The target was an FeS cluster biogenesis domain-containing protein from Erysipelotrichaceae, and the starting design was an 80-residue minibinder.

Target sequence: MELIIAKDALSKMKKLLPMQHDFLLHLDDGQGIDFHEHVSCSVNLHFRLLEVKDHHMHPAYDVRIESTIGPVYVKSYSVMYLDPINYIRLGGYGEFQLAGKYAGNIDANLSVTLYE

Starting design: SSSDPARIRVEKRREGDEPYYEITVSYGDSTLVGRFYFESDDEEAEFYRAKHRAFELAREFRRAIGRDTAPFDLELERFN

In silico complex, binder last:
Amino acid sequence: MELIIAKDALSKMKKLLPMQHDFLLHLDDGQGIDFHEHVSCSVNLHFRLLEVKDHHMHPAYDVRIESTIGPVYVKSYSVMYLDPINYIRLGGYGEFQLAGKYAGNIDANLSVTLYE
Amino acid sequence: SSSDPARIRVEKRREGDEPYYEITVSYGDSTLVGRFYFESDDEEAEFYRAKHRAFELAREFRRAIGRDTAPFDLELERFN
């Protein structure tokens, strides 16, 4: 399973994050890191790309996927919502989007944050 | 308020020489069955296309019966 980050999305990401540590692709499903937000009852998934100091501090993210920025770690349950090849790209308003080769948009408003 | 996941079964079948995925979406005593015929020779693409369609149907089904609680109490089973 792969995550390809578009050139323009990567440029924006480098302006927002240190890009020095490990990365998690987190699904807001109520497991793992708690962002104190309501789990959505809508049909839309919400994902976050997180930079963390060390992925070993987050053992729920036990699946490694290869990406443009190196390894990205996901929770095993999240895998069923992803495609064999996935993308991070910018939308028409410059927002991050998570997309799949077969799904199209998986999350039209992907959060990209540093998690200390 | 449901405690049971929606169950999605994806099974490769044939009608004569025509391959398709049979999608079964079950919740409690209710079941939806669909057939998704291949549009290409790429079986991997057809499986993921059928899977994503099945997830859409499962969410719409749960919404229609008033059980749109968590986005994804889903169990997926693939049979070849």
């Amino acid at each position: 399973m792969e995550l390809i980050i578009a050139k323009d999305a990567l440029s924006k990401m480098k302006k927002l994050l240190p890009m020095q540590h490990d990365f998690l692709l987190h699904l807001d499903d109520g497991q793992g890191i708690d962002f104190h937000e309501h789990v959505s009852c809508s049909v839309n998934l919400h994902f976050r790309l997180l930079e963390v100091k060390d992925h070993h501090m987050h053992p729920a993210y036990d699946v490694r996927i290869e990406s443009t920025i190196g390894p990205v770690y996901v929770k095993s349950y999240s895998v069923m919502y992803l495609d064999p090849i996935n993308y991070i790209r910018l939308g028409g308003y410059g927002e991050f989007q998570l997309a799949g080769k077969y799904a199209g948009n998986i999350d039209a408003n992907l959060s990209v944050t540093l998690y200390e | 308020s449901s405690s049971d996941p929606a169950r999605i079964r994806v099974e490769k079948r044939r009608e004569g020489d025509e391959p398709y995925y049979e999608i079964t979406v079950s919740y409690g005593d209710s079941t939806l069955v669909g057939r998704f015929y291949f549009e290409s020779d790429d079986e991997e693409a057809e499986f993921y296309r059928a899977k994503h369609r099945a997830f859409e149907l499962a969410r719409e089904f749960r919404r229609a019966i008033g059980r749109d609680t968590a986005p994804f109490d889903l169990e997926l089973e693939r049979f070849n």

All structures here were computed rather than measured, as was each mutation's effect on binding.

The binder met the target with helix 1 and strand 4. Along the helix, Ala45, Tyr48 and His52 lay against target Tyr102, and His52 also hydrogen-bonded to target Asp83. Lys51 bonded to the backbone of target Met80 and Leu82, Phe55 covered target Met80 and Tyr81, and Arg59 held target Val43. On the strand, Phe72 made a backbone hydrogen bond to target Tyr77, and Leu74 rested on target Tyr81. Mutations below are always the binder's.

## Variant 1

Ala45Glu/Glu46His/Arg67Leu/Asp68Lys was predicted to be beneficial and became the baseline. On helix 1, Glu45 kept alanine's contact with target Tyr102, while His46 and loop residues 67 and 68 made little or no contact. Binder Glu44 and Arg63 gained packing on target Tyr102 and Val43, though other contacts were lost. No single mutation could be credited.

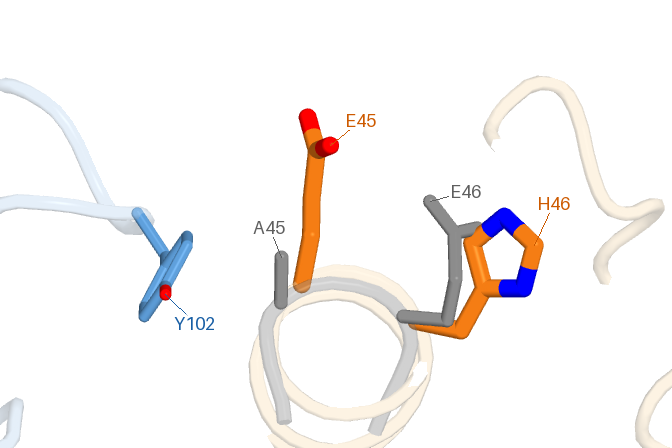
Ala45Glu and Glu46His near target Tyr102, with old side chains gray, new ones orange and target residues blue. Throughout, dashed lines are the polar contacts of just the one model drawn; the text goes by what most predictions agree on, which may be fewer bonds.

## Variant 2

Arg63Ala, on helix 1, was predicted to be neutral, so the baseline stood. Arginine had packed against target Val43, which alanine only grazed, suggesting that this contact was dispensable.

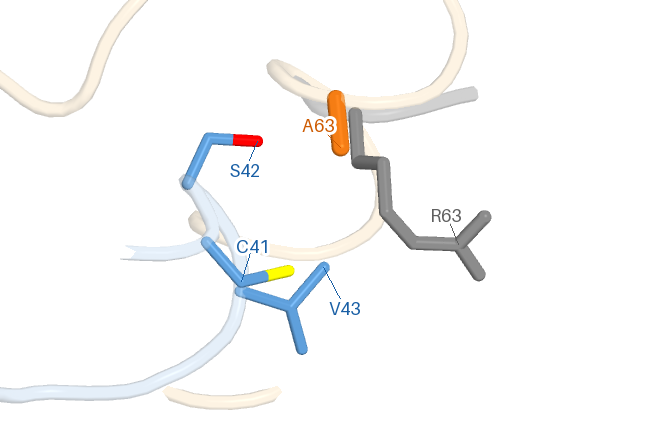
Arg63Ala beside target Cys41, Ser42 and Val43.

## Variant 3

Glu60Gln/Pro71Tyr/Leu74Phe left predicted binding about level and was not kept. Helix position 60 and strand position 71 remained marginal. Phe74 exchanged a backbone bond to target Tyr77 for packing on target Met80, while binder Phe72 lost some packing, so the changes may have offset one another.

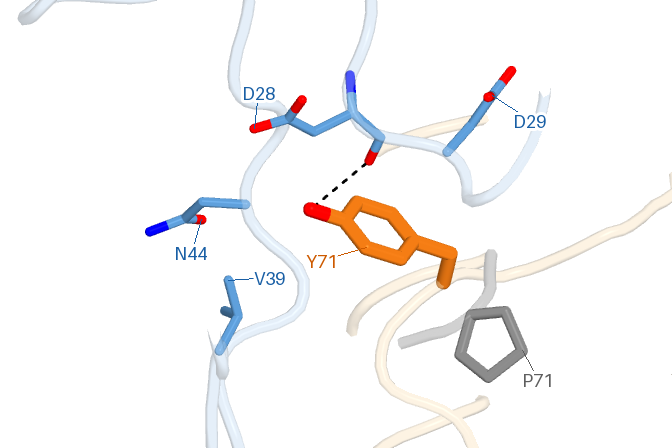
Pro71Tyr near target Asp28 and Asp29, with the old binder overlaid on the new pose.

## Variant 4

Asp73Pro made no appreciable difference to predicted binding and was set aside. Both residues only brushed target Tyr77 from strand 4. Proline lacks a backbone NH and often disrupts strands, but this position apparently tolerated it.

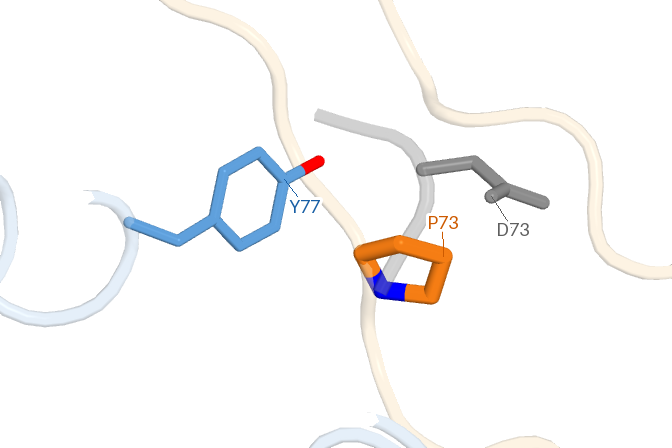
Asp73Pro beside target Tyr77.

## Variant 5

His52Asn/Asp73Val was less likely to bind, by the model, and was dropped. The complex could no longer be modelled reliably. On helix 1, His52 had bonded to target Asp83 and packed on target Ala103, and the shorter asparagine might not do both. Since position 73 had accepted proline, losing histidine was the likelier cause, though unproven.

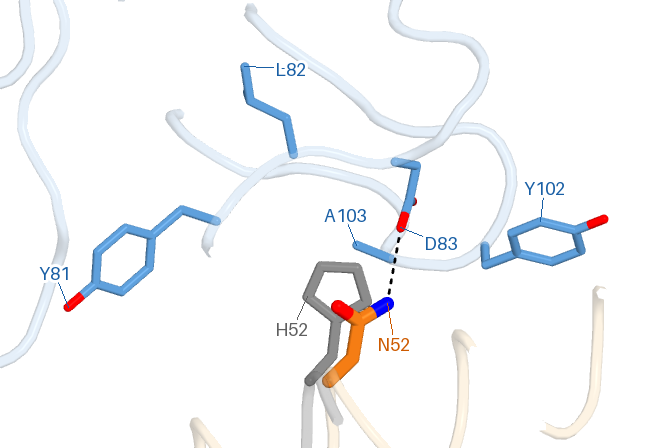
His52Asn among target Asp83, Tyr102 and Ala103.

## Variant 6

With Glu45Met/Phe55Met/Pro71Phe/Phe72Tyr, predicted binding was essentially unchanged, as was the baseline. Both helix methionines kept their predecessors' partners. On the strand, Phe71 reached target Gln31, and Tyr72 shifted from target Asp28 and Asp29 toward Met80 and Tyr81. The new aromatic contacts came with losses elsewhere and no net benefit.

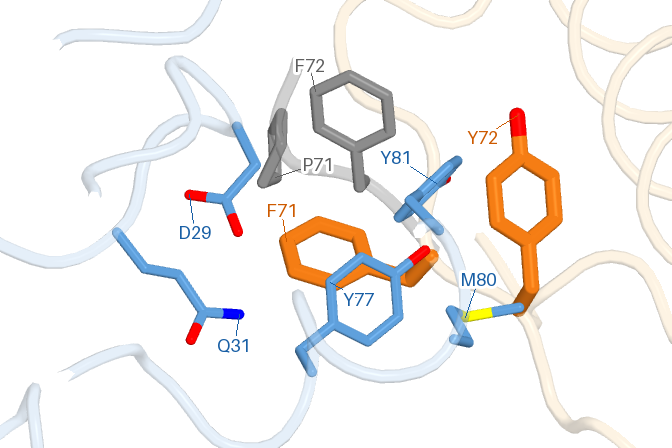
Phe72Tyr and Pro71Phe near target Gln31, Tyr77 and Met80, with the old binder overlaid on the new pose.

## Variant 7

Phe55Leu/Pro71Arg was predicted to bind more tightly and was carried forward. Leu55 still covered target Met80 and Tyr81, so that helix position did not seem to need a ring. Where proline had hardly reached target Asp29, Arg71 packed on target Gln31 and Tyr77. A positive charge near Asp29 plausibly helped, but the two mutations were not separated.

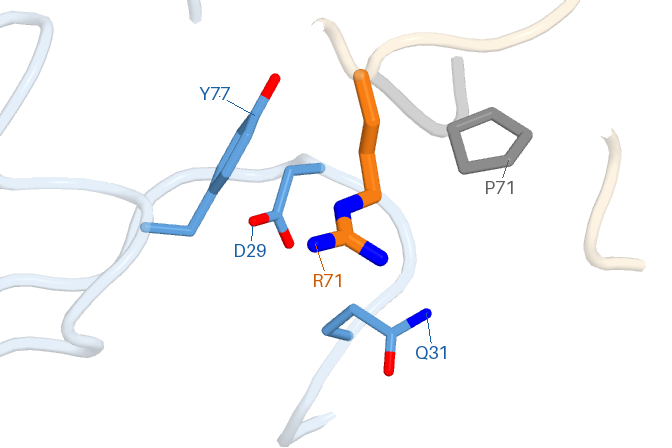
Pro71Arg near target Asp29, Gln31 and Tyr77, with the old binder overlaid on the new pose.

## Variant 8

Glu45Asn/His52Arg/Arg63Lys/Leu74Ile was predicted to be strongly deleterious and was discarded. No trustworthy pose emerged. The replaced residues had contacted target Tyr102, Asp83, Val43 and Met80, respectively. Arginine could in principle pair with Asp83 but may have been too long for histidine's niche; the other three mutations could also have contributed.

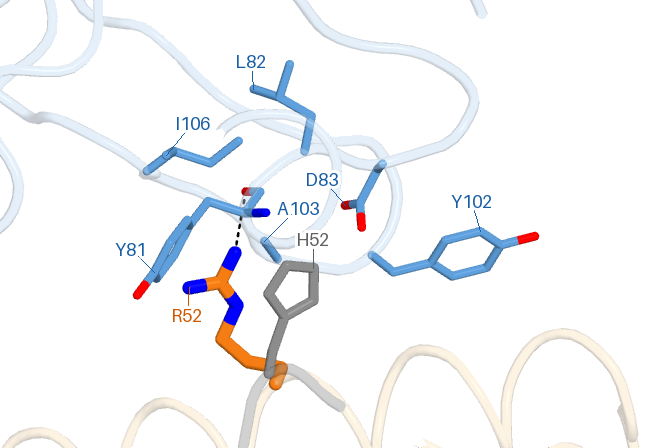
His52Arg among target Asp83, Tyr102 and Ala103.

## Variant 9

Predicted binding was weaker for Tyr48Gln/Arg49Met, which was not kept. On helix 1, Gln48 still touched target Pro84 and Tyr102, and position 49 stayed peripheral, but binder Glu44 lost its hydrogen bond to target Tyr102. A flat aromatic ring probably fitted those two target rings better than a flexible amide.

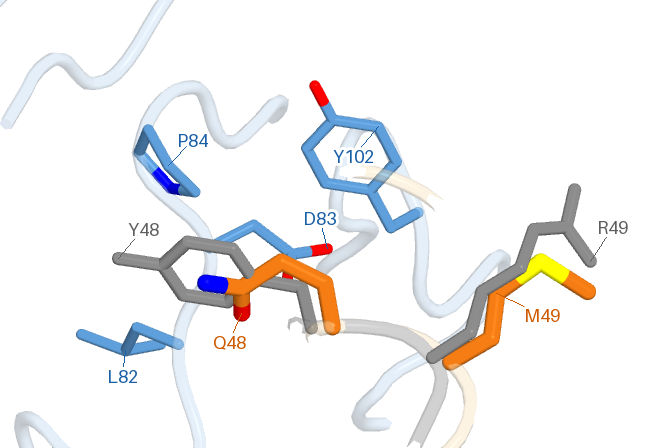
Tyr48Gln and Arg49Met near target Pro84 and Tyr102.

## Variant 10

Glu56Arg was predicted to boost binding and became the baseline. Neither residue touched the target consistently from this spot on helix 1. Binder Arg62 gained packing on target Ser40, and Lys51 lost one backbone bond. These contacts did not explain the result, though added positive charge may suit the target's acidic groups.

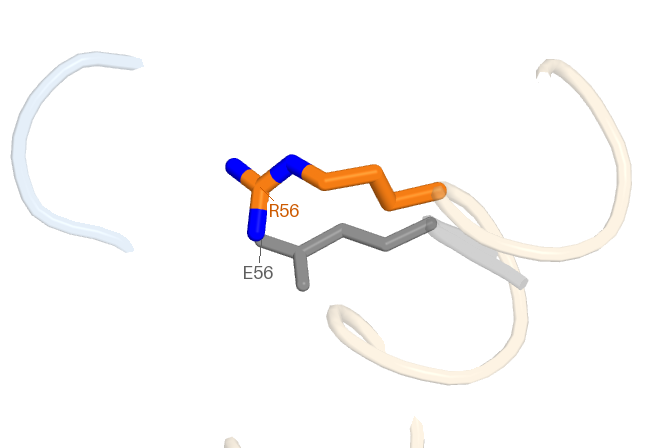
Glu56Arg, with no target residue close enough to draw.

## Variant 11

Gly34Ala/Arg49Lys/Arg62Ala was more likely to bind, by the model, and was adopted. Ala34 on strand 3 made no steady contact, Lys49 stayed marginal, and Ala62 gave up arginine's bonds from helix 1 to the backbone of target Ser40 and Ser42. Meanwhile, binder Lys51 regained target Leu82, His52 packed on target Tyr102, and Arg63 bonded to target Asn44. The helix may have settled more favorably.

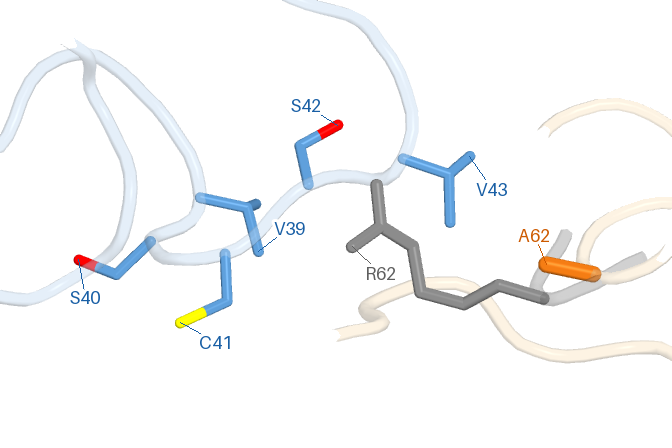
Arg62Ala beside target Ser40, Ser42 and Val43.

## Variant 12

Ser1Gly/Glu43Ser/Arg56Lys/Ala70Pro had a neutral predicted effect and was set aside. Positions 1, 43 and 56 had little or no contact. In the loop, Pro70 lost alanine's backbone bond to target Cys41, while binder Arg59 regained one to target Val43, perhaps in compensation.

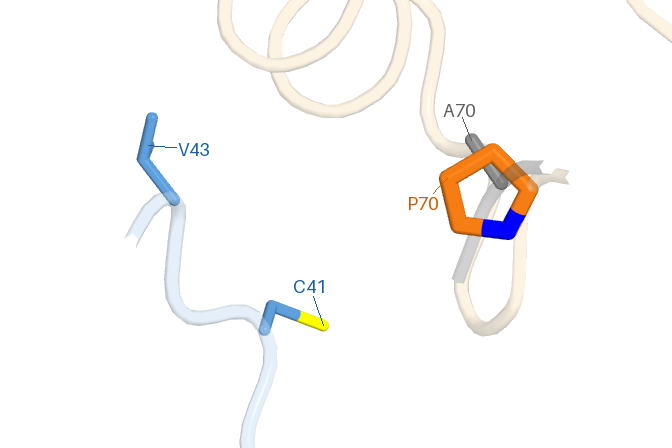
Ala70Pro near target Cys41 and Val43.

## Variant 13

Lys49Glu/Phe72Pro/Leu74Phe was predicted to bind far more weakly and was rejected. Pro72, with no NH to donate, lost the strand's backbone bond to target Tyr77, although Phe74 formed one. Glu49 put negative charge near target Tyr102, where binder Glu44 and His52 lost packing. Phe74 had appeared in a neutral variant, making the other two mutations likelier causes.

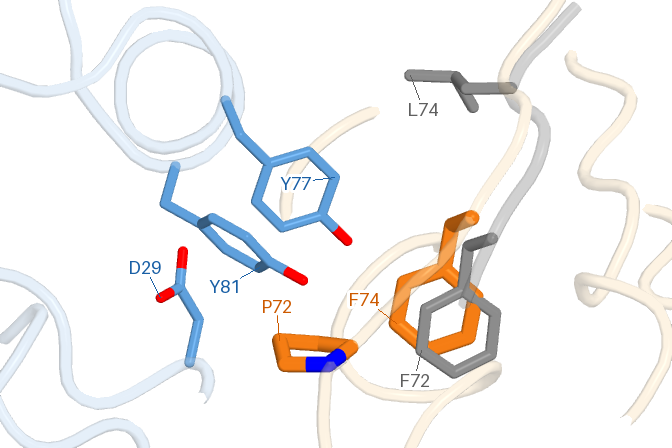
Phe72Pro and Leu74Phe near target Tyr77 and Tyr81, with the old binder overlaid on the new pose.

## Variant 14

Leu67Val/Arg71Ser was predicted to diminish binding, so the baseline stood. Loop position 67 was marginal either way. Arg71 had by now formed a salt bridge with target Asp29 while packing on target Tyr77. Short, uncharged serine lost both, the most plausible explanation.

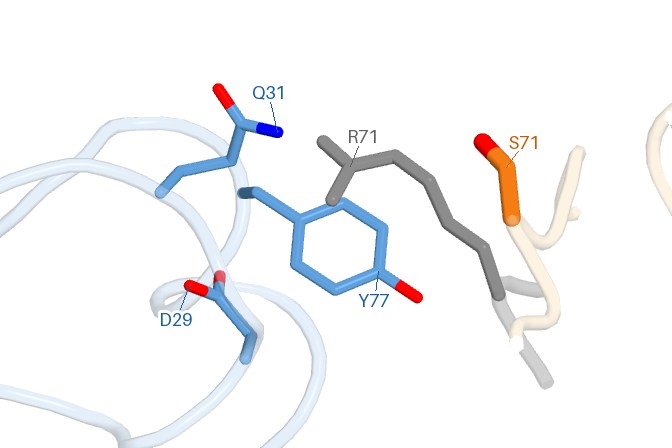
Arg71Ser near target Asp29, Gln31 and Tyr77.

## Variant 15

For Ser1Met/Lys51Asp/Thr69Phe, predicted binding was much weaker, and the variant was dropped. Position 1 made no contact, and loop residue Phe69 packed on target Cys41 as threonine had. Asp51 lost lysine's bonds to the backbone of target Met80 and Leu82. A carboxylate cannot donate hydrogen bonds to carbonyl oxygens, which probably mattered most.

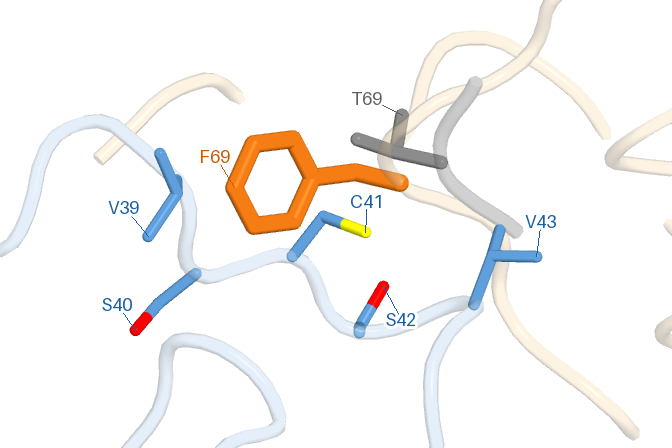
Thr69Phe beside target Ser40, Cys41 and Ser42.

## Variant 16

Tyr48Glu/Lys49Glu was predicted to be highly deleterious and was not kept. Glu48 still touched target Pro84 and Tyr102 but brought a negative charge close to target Asp83. Glu49 lost contact, and binder Glu44 lost its bond to target Tyr102. Repulsion probably compounded the loss of the aromatic ring.

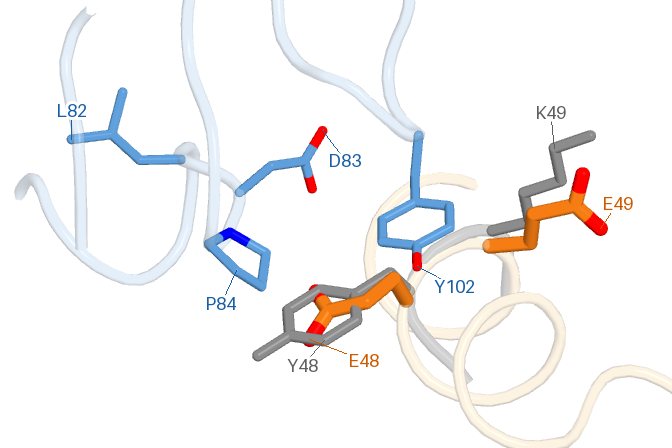
Tyr48Glu and Lys49Glu near target Asp83, Pro84 and Tyr102.

## Variant 17

Glu44Arg/Glu45Asp/Arg71Asn/Phe72Val was far less likely to bind, by the model, and was discarded. Arg44 lost glutamate's hydrogen bond and packing with target Tyr102, and Asn71 lost the salt bridge to target Asp29. Asp45 and Val72 kept their predecessors' contacts. Loosening both ends of the interface may explain the size of the drop.

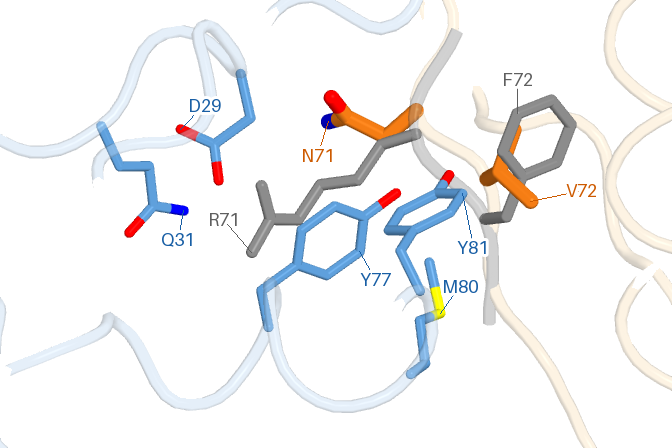
Phe72Val and Arg71Asn near target Asp29, Tyr77 and Met80.

## Variant 18

Predicted binding was stronger with Leu67Met/Ala70Pro, which became the baseline. In the loop, Met67 made no steady contact and Pro70 gave up the backbone bond to target Cys41, while binder Arg59 bonded again to target Val43. Proline might stiffen the loop, but it had also appeared in a neutral variant, so the cause remained unclear.

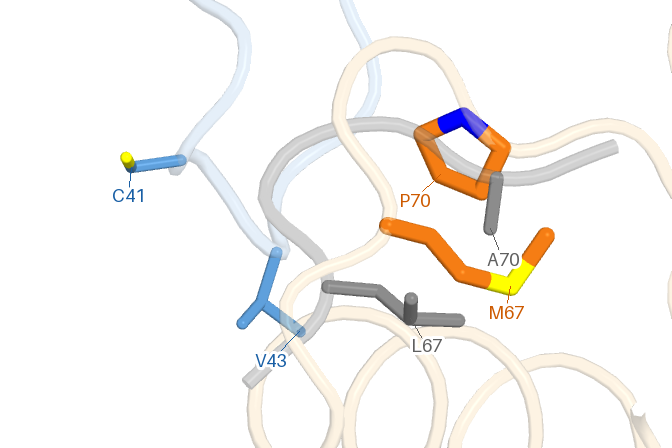
Ala70Pro and Leu67Met near target Cys41 and Val43.

## Variant 19

Lys51Met was predicted to bind more weakly and was rejected. Methionine, similar in length but without the amino group, lost the bond from helix 1 to the backbone of target Met80. This lone mutation suggested that lysine's charged hydrogen-bond donor mattered, consistent with the Asp51 variant.

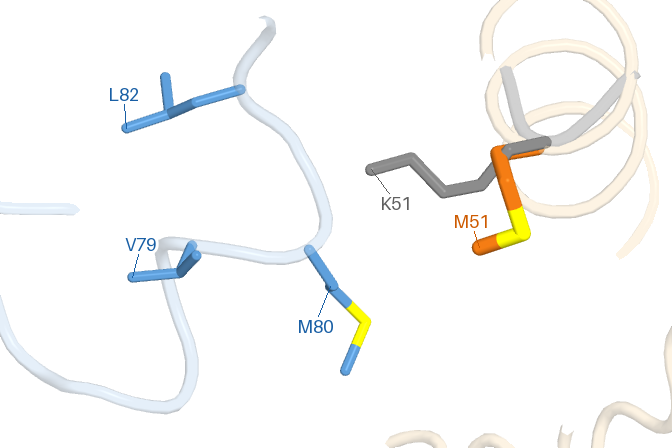
Lys51Met near target Val79, Met80 and Leu82.

## The resulting design

Variant 18 was the best overall, accumulating the changes from variants 1, 7, 10 and 11. It was predicted to bind far more tightly than the start, with a confidently modelled interface in which Arg56 now reached target Val43 and Asn44.

Final sequence: SSSDPARIRVEKRREGDEPYYEITVSYGDSTLVARFYFESDDEEEHFYKAKHRALRLAREFARAIGMKTPRFDLELERFN

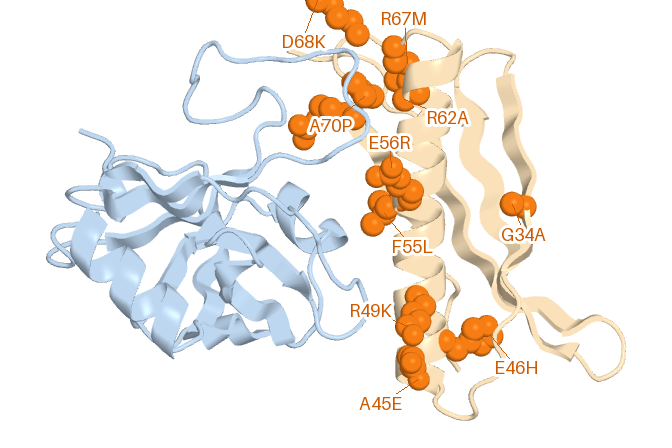
The final complex, with the target pale blue, the binder pale orange and side chains differing from the start as orange spheres.

## What the target wants

The predictions favored a helix carrying Glu44 to bond with target Tyr102, aromatic Tyr48 against target Pro84 and Tyr102, Lys51 to donate to the target backbone at Met80, and His52 at target Asp83. They also favored a hydrophobic residue such as leucine at 55 over target Met80 and Tyr81, and arginine rather than glutamate at 56. Arg59, never varied, held target Val43. On the strand, they favored Arg71 paired with target Asp29 and an intact backbone bond from position 72 to target Tyr77.

They disfavored acidic residues at 48, 49 and 51, replacement of Lys51 or His52, short polar residues at 71, and proline at 72. Apart from the single mutations at 51 and 56, these preferences were inferred from combined changes.